# A nanobody against a Kordiimonas Hpt domain

The target is an Hpt domain-containing protein from Kordiimonas, possibly just one domain of it. The site is a helical surface, with a hydrophobic middle of methionine, valine, leucine and phenylalanine bordered by serines and charged residues.

Target sequence: MGDTYPVFDESVFERMKSDVGDDVALMLLGSLQGEIGKGAVALRQHFIAQDYHMLENQAHALKSAVRSFGAMKLGEACLELEMAGKENRSWSELEQLLNDFESVSDETLSALKQ

Starting nanobody: QVQLVESGGGLVQAGASLRLSCAASGSISHGGLIVFGWYRQAPGKQRELVAAIANYTPDTNYADSVKGRFTISRDRAKNMVYLQMNSLKPEDTAVYYCNFIESSFDKIGRSWGQGTQVTVSS

Predicted starting complex, target first:
């Protein structure tokens, strides 16, 4: 499942640059990097608080933002957290999904900086 | 659907200042992937980016020709974007357009204002 999704589909970002220009596309990319960082912190905090609803909502929002830039692997990790929160799965399972999300988040941020 | 209305244009002499305003209305999604911009188009020329500002961070971008003279700013409470234009030159003469860009899902949404004329005479 995760192996079929790219960490960063550069063709999506190239189309964005074509649509809005390099400078604006880079500003949007910087905003995405900020949202990934803040979103990761928020997801961990919602997990610690055992707040299914807030975890689901945060994962949903982040999924939409990262997919818009072609960060599809992180989008899948967000989807898994979103669904696990929506279905009120065990907090042990949510911790495993969150650990995976955090690993993919770091991988994604590294790819976006190149 | 975001609607943009520009104001503040006019005829001024070289060296003067003007402040352009852009009132944004309509649905602005909650998320951090929004940029407001000012573009300009002189007769017979392509529309060019003048200045851009991110909605939720202090990031700005300026065309080289306006750096140090123009300042873009944002009042989120009033949904306003401003362009302070100092030390105006005749080459700044153009129609100035406010622009809203939102990255959502796998697409980019853009909205443009109607434009406001800035004319700088020597």
């Amino acid at each position: 499942m995760g192996d079929t999704y790219p960490v960063f589909d550069e063709s999506v970002f190239e189309r964005m640059k074509s649509d809005v220009g390099d400078d604006v596309a880079l500003m949007l990319l910087g905003s995405l990097q900020g949202e990934i960082g803040k979103g990761a912190v928020a997801l961990r905090q919602h997990f610690i608080a055992q707040d299914y609803h807030m975890l689901e909502n945060q994962a949903h929002a982040l999924k939409s933002a990262v997919r818009s830039f072609g960060a599809m692997k992180l989008g899948e990790a967000c989807l898994e957290l979103e669904m696990a929160g929506k279905e009120n799965r065990s907090w042990s399972e949510l911790e495993q999904l969150l650990n995976d999300f955090e690993s993919v988040s770091d991988e994604t941020l590294s790819a976006l900086k190149q | 659907q975001v609607q943009l209305v520009e104001s503040g244009g006019g005829l001024v002499q070289a060296g003067a200042s003007l402040r352009l305003s852009c009132a944004a209305s309509g649905s602005i999604s909650h998320g951090g992937l929004i940029v407001f911009g000012w573009y300009r188009q002189a007769p017979g020329k392509q529309r060019e980016l003048v200045a851009a500002i991110a909605n939720y961070t202090p990031d700005t971008n300026y065309a080289d020709s306006v750096k140090g003279r123009f300042t873009i700013s944002r009042d989120r409470a009033k949904n306003m974007v401003y362009l302070q234009m100092n030390s105006l030159k005749p080459e700044d003469t153009a129609v100035y357009y406010c622009n809203f860009i939102e990255s959502s899902f796998d697409k980019i949404g853009r909205s443009w204002g109607q434009g406001t004329q800035v004319t700088v005479s020597s």

All structures and binding effects here are computed, and none is measured. Numbering is sequential along each chain, with no antibody scheme. Edits are always in the binder, and each mutant is built on and compared with the reference, the best design so far.

## CDR1 and CDR3

The first mutant has histidine in place of Gly32, phenylalanine in place of Ile101 and glutamine in place of Phe105. Gly32 has no lasting contact, Ile101 rests on target Val20 and Val24, and Phe105 on target Ser64. Predicted affinity stands below that of the reference. No reliable pose emerges. An aromatic ring may crowd the valines, though any of the edits could be responsible.

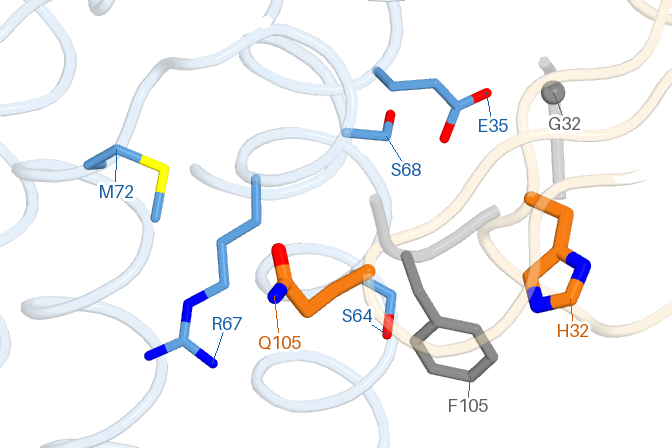
Gln105 and His32 with target Glu35, Ser64, Arg67 and Ser68; in close-ups, old side chains are gray, new ones orange and target residues blue. In every panel, a dashed line is a polar contact in that particular model; some don't hold up in repeat predictions, and the text doesn't count them.

Next come alanine in place of Val35, which lies against target Val24, Met27 and Leu28, and glycine in place of Phe105, beside target Ser64. Predicted binding is weaker, and the placement is uncertain. Both edits remove nonpolar surface, and I suspect the loss matters more at 35, over the hydrophobic middle.

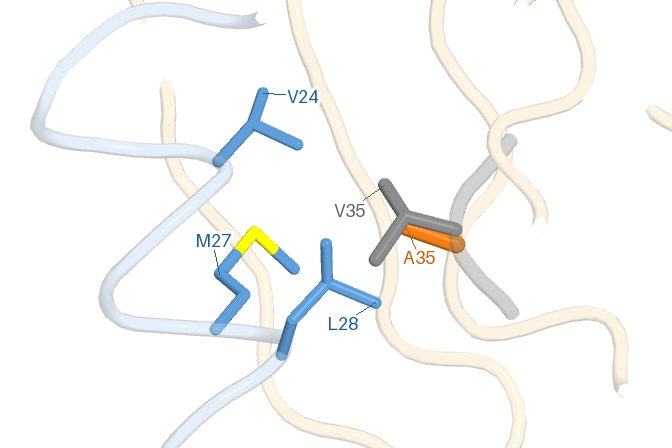
Alanine in place of Val35, laid onto the reference pose, with target Val24, Met27 and Leu28.

Now take glycine in place of Ser103 and glutamate in place of Asp106. Ser103 touches target Leu28 and hydrogen-bonds to target Ser68, which Asp106 only grazes. This variant is predicted to lose a great deal of affinity, and it has no dependable pose. Glycine might loosen CDR3, but its effect can't be separated from the longer acid's.

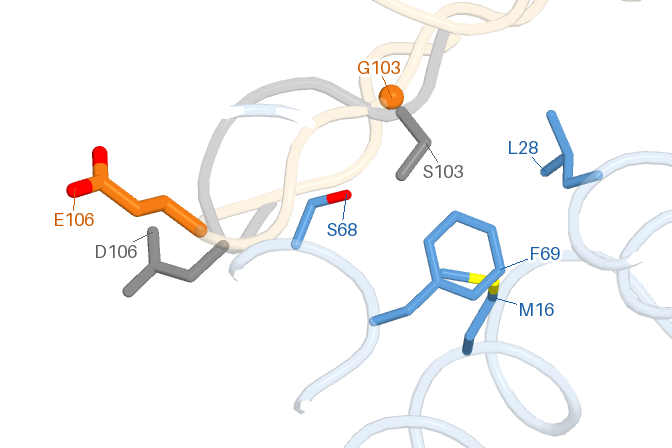
Gly103 and Glu106, laid onto the reference pose, with target Met16, Leu28, Ser68 and Phe69.

Proline in place of Gly32 alters a CDR1 residue with no steady partner. Predicted affinity stands about level with the reference, so the edit is not kept. The ring meets target Glu35. Apparently the loop tolerates a rigid residue here, while touching that acid adds little.

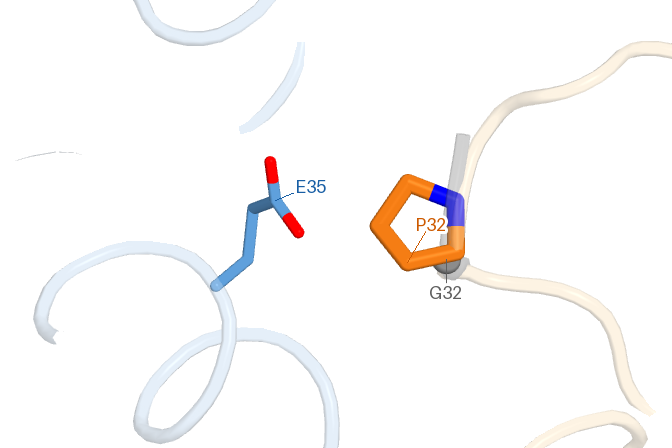
Proline in place of Gly32, with target Glu35.

## CDR2 and the loops around it

This mutant combines alanine in place of Val35, glycine in place of Phe105 and leucine in place of Ala54. Val35 covers target Val24, Met27 and Leu28, Phe105 meets target Ser64, and Ala54 skims target Met27 and Ser31. Binding is predicted to be weaker, with no trustworthy pose. The first two edits already score poorly together, so all we learn is that leucine doesn't rescue them.

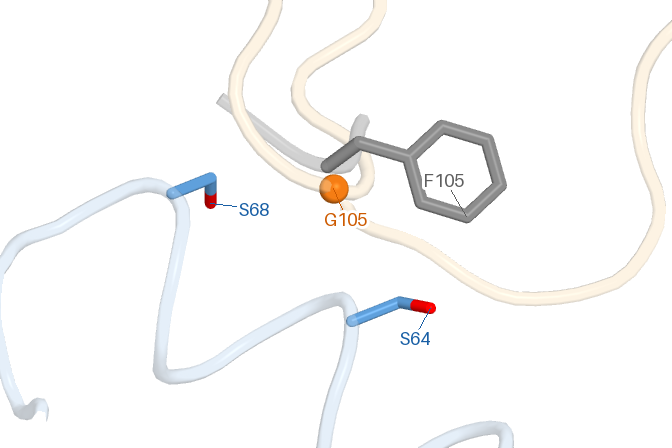
Glycine in place of Phe105, with target Ser64 and Ser68.

Leucine in place of Ile34 comes with asparagine in place of Asp106. The old residues only brush target Leu28 and Ser68, respectively. The variant loses predicted affinity, and its position on the target is unclear. Such faint contacts don't explain the drop; a change in loop shape might.

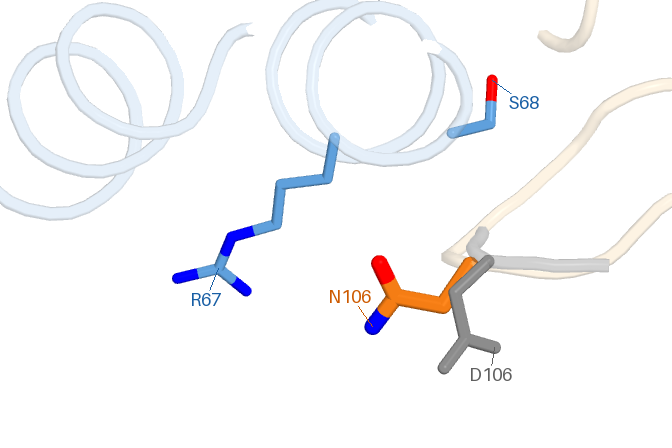
Asparagine in place of Asp106, with target Arg67 and Ser68.

Then there is serine in place of Ala54, at the edge of target Met27 and Ser31, with leucine in place of Ile101, over target Val20 and Val24. Modelled affinity falls below the reference's, without a convincing pose. Leucine branches farther from the backbone than isoleucine and may fit the valines less well, though the serine could also be the cause.

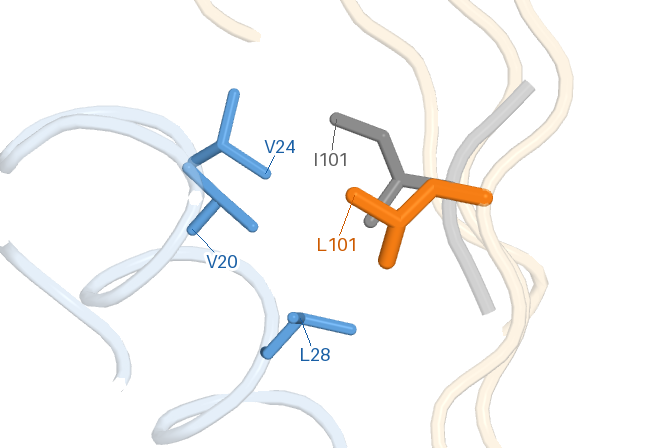
Leucine in place of Ile101, with target Val20, Val24 and Leu28.

The next mutant carries phenylalanine in place of Leu33, aspartate in place of Ser103 and histidine in place of Phe105. Leu33 nestles among target Ser31, Leu32, Ala65 and Phe69, Ser103 contacts target Leu28 and Ser68, and Phe105 contacts target Ser64. Predicted binding is much weaker, and the docking is unresolved. Burying an acid beside Leu28 is plausibly costly, and the ring at 33 may add strain.

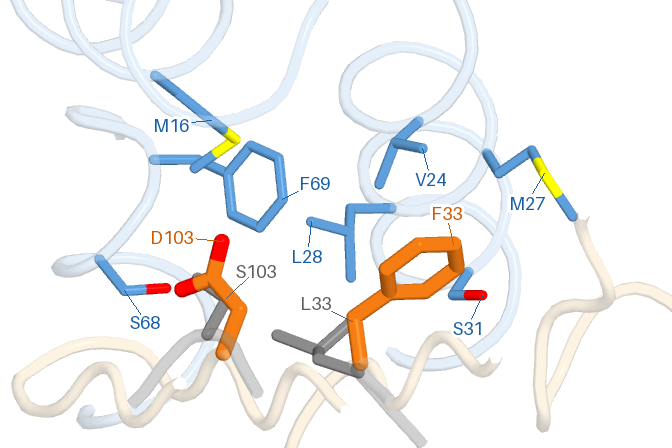
Phe33 and Asp103, laid onto the reference pose, with target residues including Leu28, Ser31, Ser68 and Phe69.

Consider asparagine in place of Gly32, aspartate in place of Asn61 and threonine in place of Ile108. Gly32 has no regular partner, Asn61 lies against target Asp23 and Met27, and Ile108 against target Met16. The variant is predicted to lose affinity heavily, and no clear pose is found. Asp61 could repel Asp23, while threonine would give Met16 less nonpolar cover.

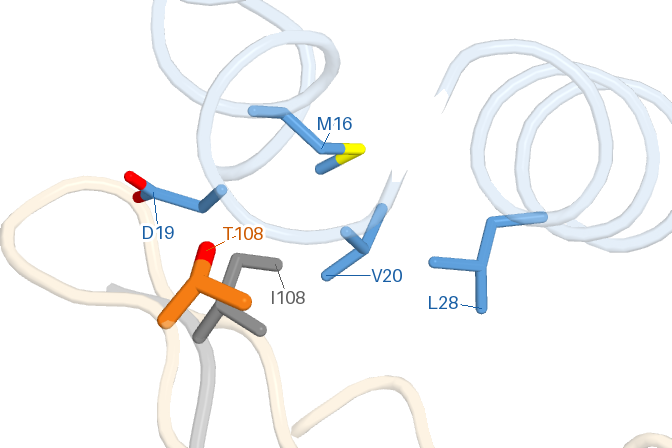
Threonine in place of Ile108, with target Met16, Asp19, Val20 and Leu28.

Methionine in place of Val35 is paired with lysine in place of Ala52. Both old residues touch target Met27, and Val35 also reaches target Val24 and Leu28. Predicted affinity stands far below the reference's, with the binding mode in doubt. Long side chains, one of them charged, probably overfill a space that suits short ones.

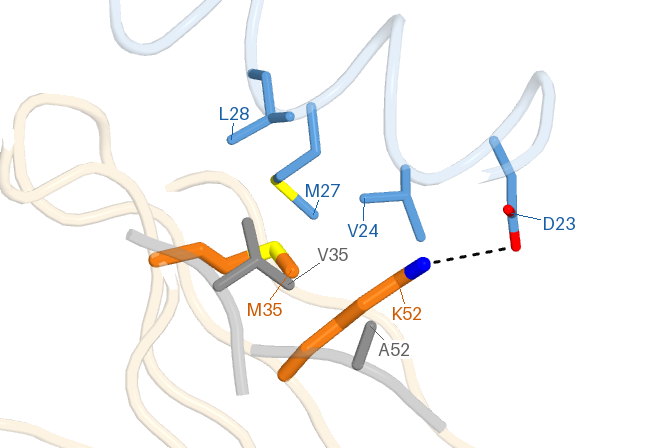
Met35 and Lys52, with target Asp23, Val24, Met27 and Leu28.

## CDR3 and the hydrophobic middle

Alanine in place of Ser103 removes the hydroxyl from a residue that touches target Leu28 and hydrogen-bonds to target Ser68. Predicted binding is stronger, and this mutant becomes the reference. The methyl sits lightly among target Met16, Leu28, Ser68 and Phe69. These mostly nonpolar surroundings seem to favor a small hydrophobic residue over the hydrogen bond, which also fits the poor predictions for the mutants with glycine or aspartate here.

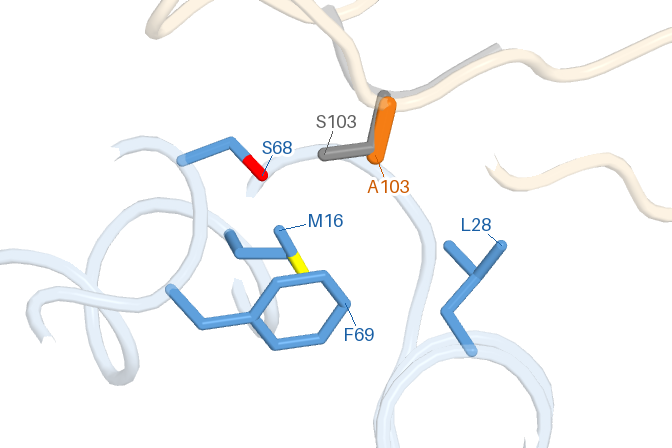
Alanine in place of Ser103, with target Met16, Leu28, Ser68 and Phe69.

On that background come valine in place of Ile101, now resting on target Val20, and glutamate in place of Lys107, which has no steady contact. The variant gains predicted affinity, and both edits carry forward. Val101 meets target Val20 and Val24, while Glu107 finds no lasting partner. Valine keeps isoleucine's branching near the backbone and may seat more neatly, but the charge reversal could contribute too.

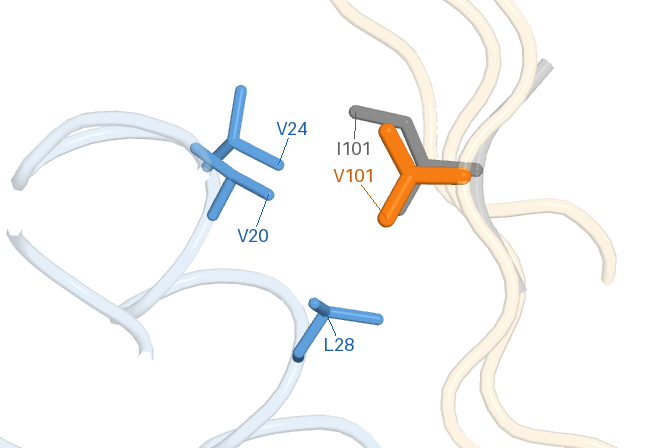
Valine in place of Ile101, with target Val20, Val24 and Leu28.

Next are isoleucine in place of Leu33, glutamine in place of Glu102 and leucine in place of Ile108. Leu33 currently touches target Ser31, Leu32 and Phe69, Glu102 has no stable contact, and Ile108 touches target Met16. Predicted affinity stands above the reference's, so all three are kept. Ile33 holds those contacts and adds target Leu28, Glu35 and Ala65, and Val101 now reaches Leu28. Leu108 stays on Met16, and Gln102 remains unengaged. Fuller packing is a likely reason, although no edit is isolated.

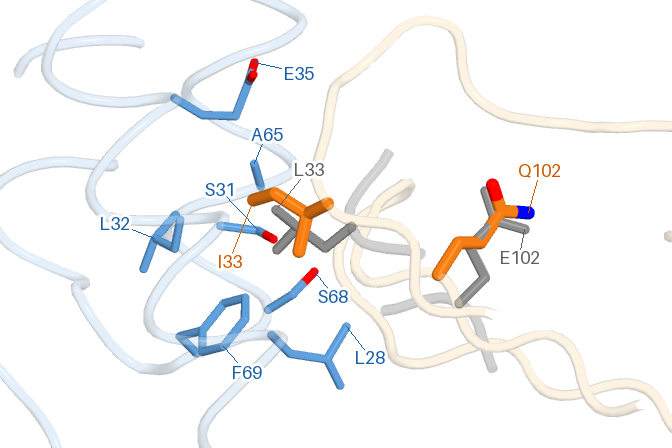
Ile33 and Gln102, with target residues including Leu28, Ser31, Leu32, Glu35, Ala65 and Phe69.

Aspartate in place of Phe105 replaces a ring that by now only grazes target Ser64. Predicted binding is about the same, and the reference keeps phenylalanine. Asp105 hydrogen-bonds to Ser64, including through backbone, and binder Ser104 gains a backbone hydrogen bond with target Ser68. These bonds may just repay the cost of shedding water. The ring looks dispensable here, hinting that the earlier mutants at 105 suffer from their other edits.

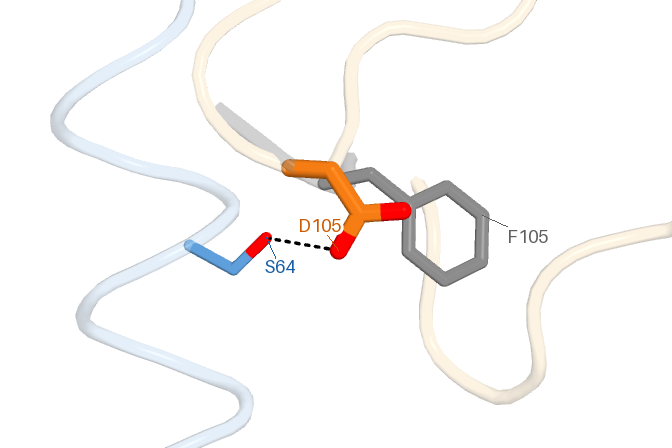
Aspartate in place of Phe105, with target Ser64.

## The loops around target Leu28 and Ser31

Phenylalanine in place of Ala54 enlarges a CDR2 residue in light contact with target Met27 and Ser31. The variant loses much of its predicted affinity and has no credible pose. This edit stands alone, so the effect is its own. Most likely there is no room for a ring against the helix.

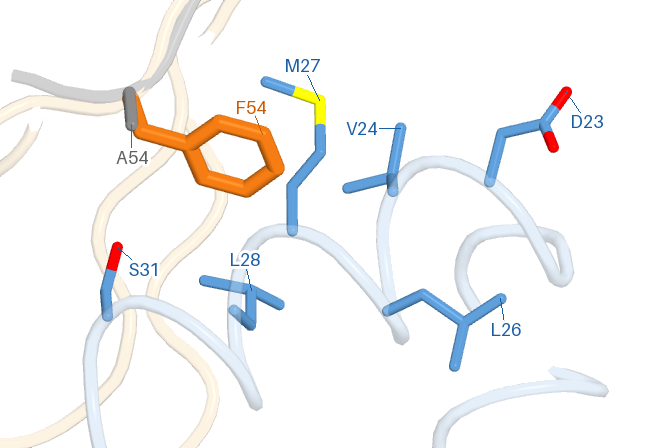
Phenylalanine in place of Ala54, laid onto the reference pose, with target residues including Met27, Leu28 and Ser31.

Phenylalanine in place of Ala54 returns with serine in place of both His30 and Thr57. Ala54 skims target Met27 and Ser31, Thr57 brushes that same serine, and His30 has no consistent contact. Predicted affinity stands far below the reference's, again without a settled pose. The ring alone could account for this, and the smaller residues don't make up for it.

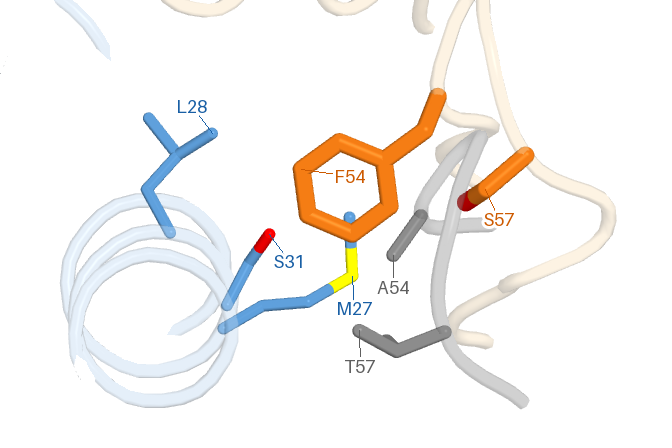
Phe54 and Ser57, with target Met27, Leu28 and Ser31.

Now take glutamate in place of Gly32 and phenylalanine in place of Ile33. In the reference, Gly32 makes a backbone hydrogen bond with target Glu35, and Ile33 touches target Leu28, Ser31, Leu32, Glu35, Ala65 and Phe69. Predicted binding is weaker. Glu32 presses against the like charge of Glu35, and Phe33 keeps the old contacts except Leu28. Binder Leu108 picks up target Asp19, but Val101 leaves target Leu28, Ala103 leaves target Phe69, and Glu107 loses a backbone hydrogen bond with target Ser68. Repulsion and extra bulk may together be shifting CDR3.

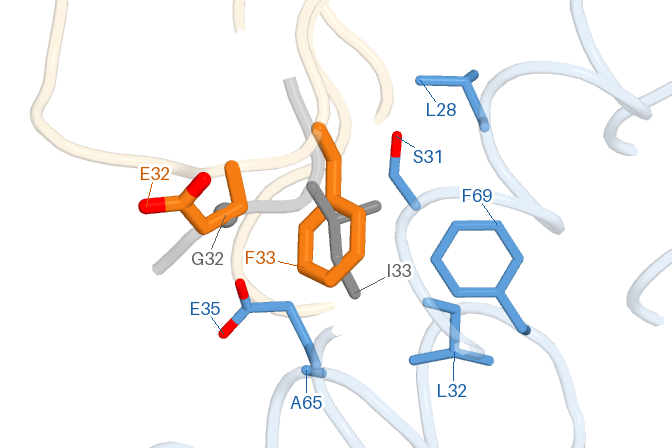
Phe33 and Glu32, with target Leu28, Ser31, Leu32, Glu35, Ala65 and Phe69.

Another mutant has serine in place of Val101, glutamate in place of Asp106 and proline in place of Arg110. Val101 sits on target Val20 and Leu28, and Asp106 on target Arg67. Arg110 lies against target Asp19 and Val20 and hydrogen-bonds to the backbone of Asp19. The variant is predicted to lose affinity sharply, and can't be placed with confidence. Serine gives up nonpolar surface and proline can't donate that hydrogen bond, so several losses probably add up.

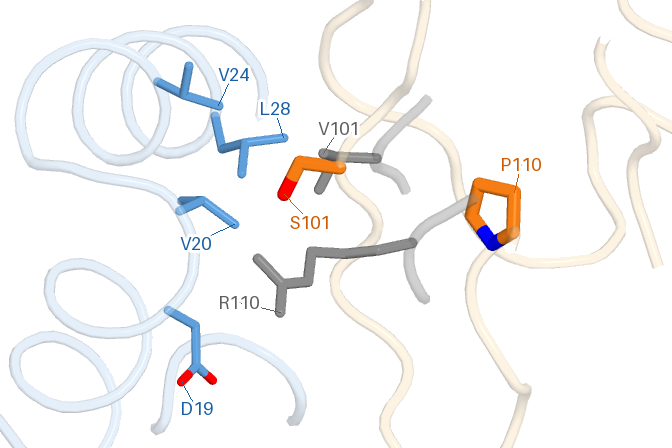
Ser101 and Pro110, laid onto the reference pose, with target Asp19, Val20, Val24 and Leu28.

## The whole interface

The best design carries Ile33, Val101, Gln102, Ala103, Glu107 and Leu108. It is predicted to bind far better than the starting nanobody, with moderate confidence in the modelled interface.

Final nanobody: QVQLVESGGGLVQAGASLRLSCAASGSISHGGIIVFGWYRQAPGKQRELVAAIANYTPDTNYADSVKGRFTISRDRAKNMVYLQMNSLKPEDTAVYYCNFVQASFDELGRSWGQGTQVTVSS

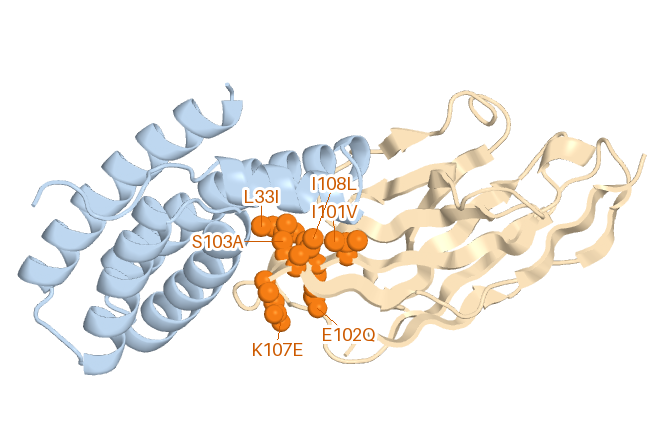
The final complex, with the target pale blue, the binder pale orange and side chains that differ from the start as orange spheres.

The predictions favor compact aliphatic side chains over the target's hydrophobic middle. Binder Ile33 fills the space around target Leu28, Leu32, Ala65 and Phe69, while Val35 covers target Val24, Met27 and Leu28, with framework Leu49 also on Val24. In CDR3, the favored set is Val101 on target Val20 and Leu28, Ala103 on target Phe69, and Leu108 on target Met16. Of the kept edits, only Ala103 is tested alone.

Around the rim, the model keeps binder Ala52 and Ala54 small beside target Met27, Asn61 neutral beside target Asp23, and Asp106 against target Arg67. Hydrogen bonds involving backbone link binder Gly32 to target Glu35, Glu107 to target Ser68, and Arg110 to target Asp19. Proline at 32 and aspartate at 105 are tolerated without a predicted gain.

The clearest thing to avoid is phenylalanine at binder position 54. More tentatively, since these come from combined edits, the predictions disfavor rings at 33 or 101, resizing 35, a long charged residue at 52, polar residues at 101, 103 or 108, replacing Asp106 or Arg110, and acids facing target Asp23 or Glu35.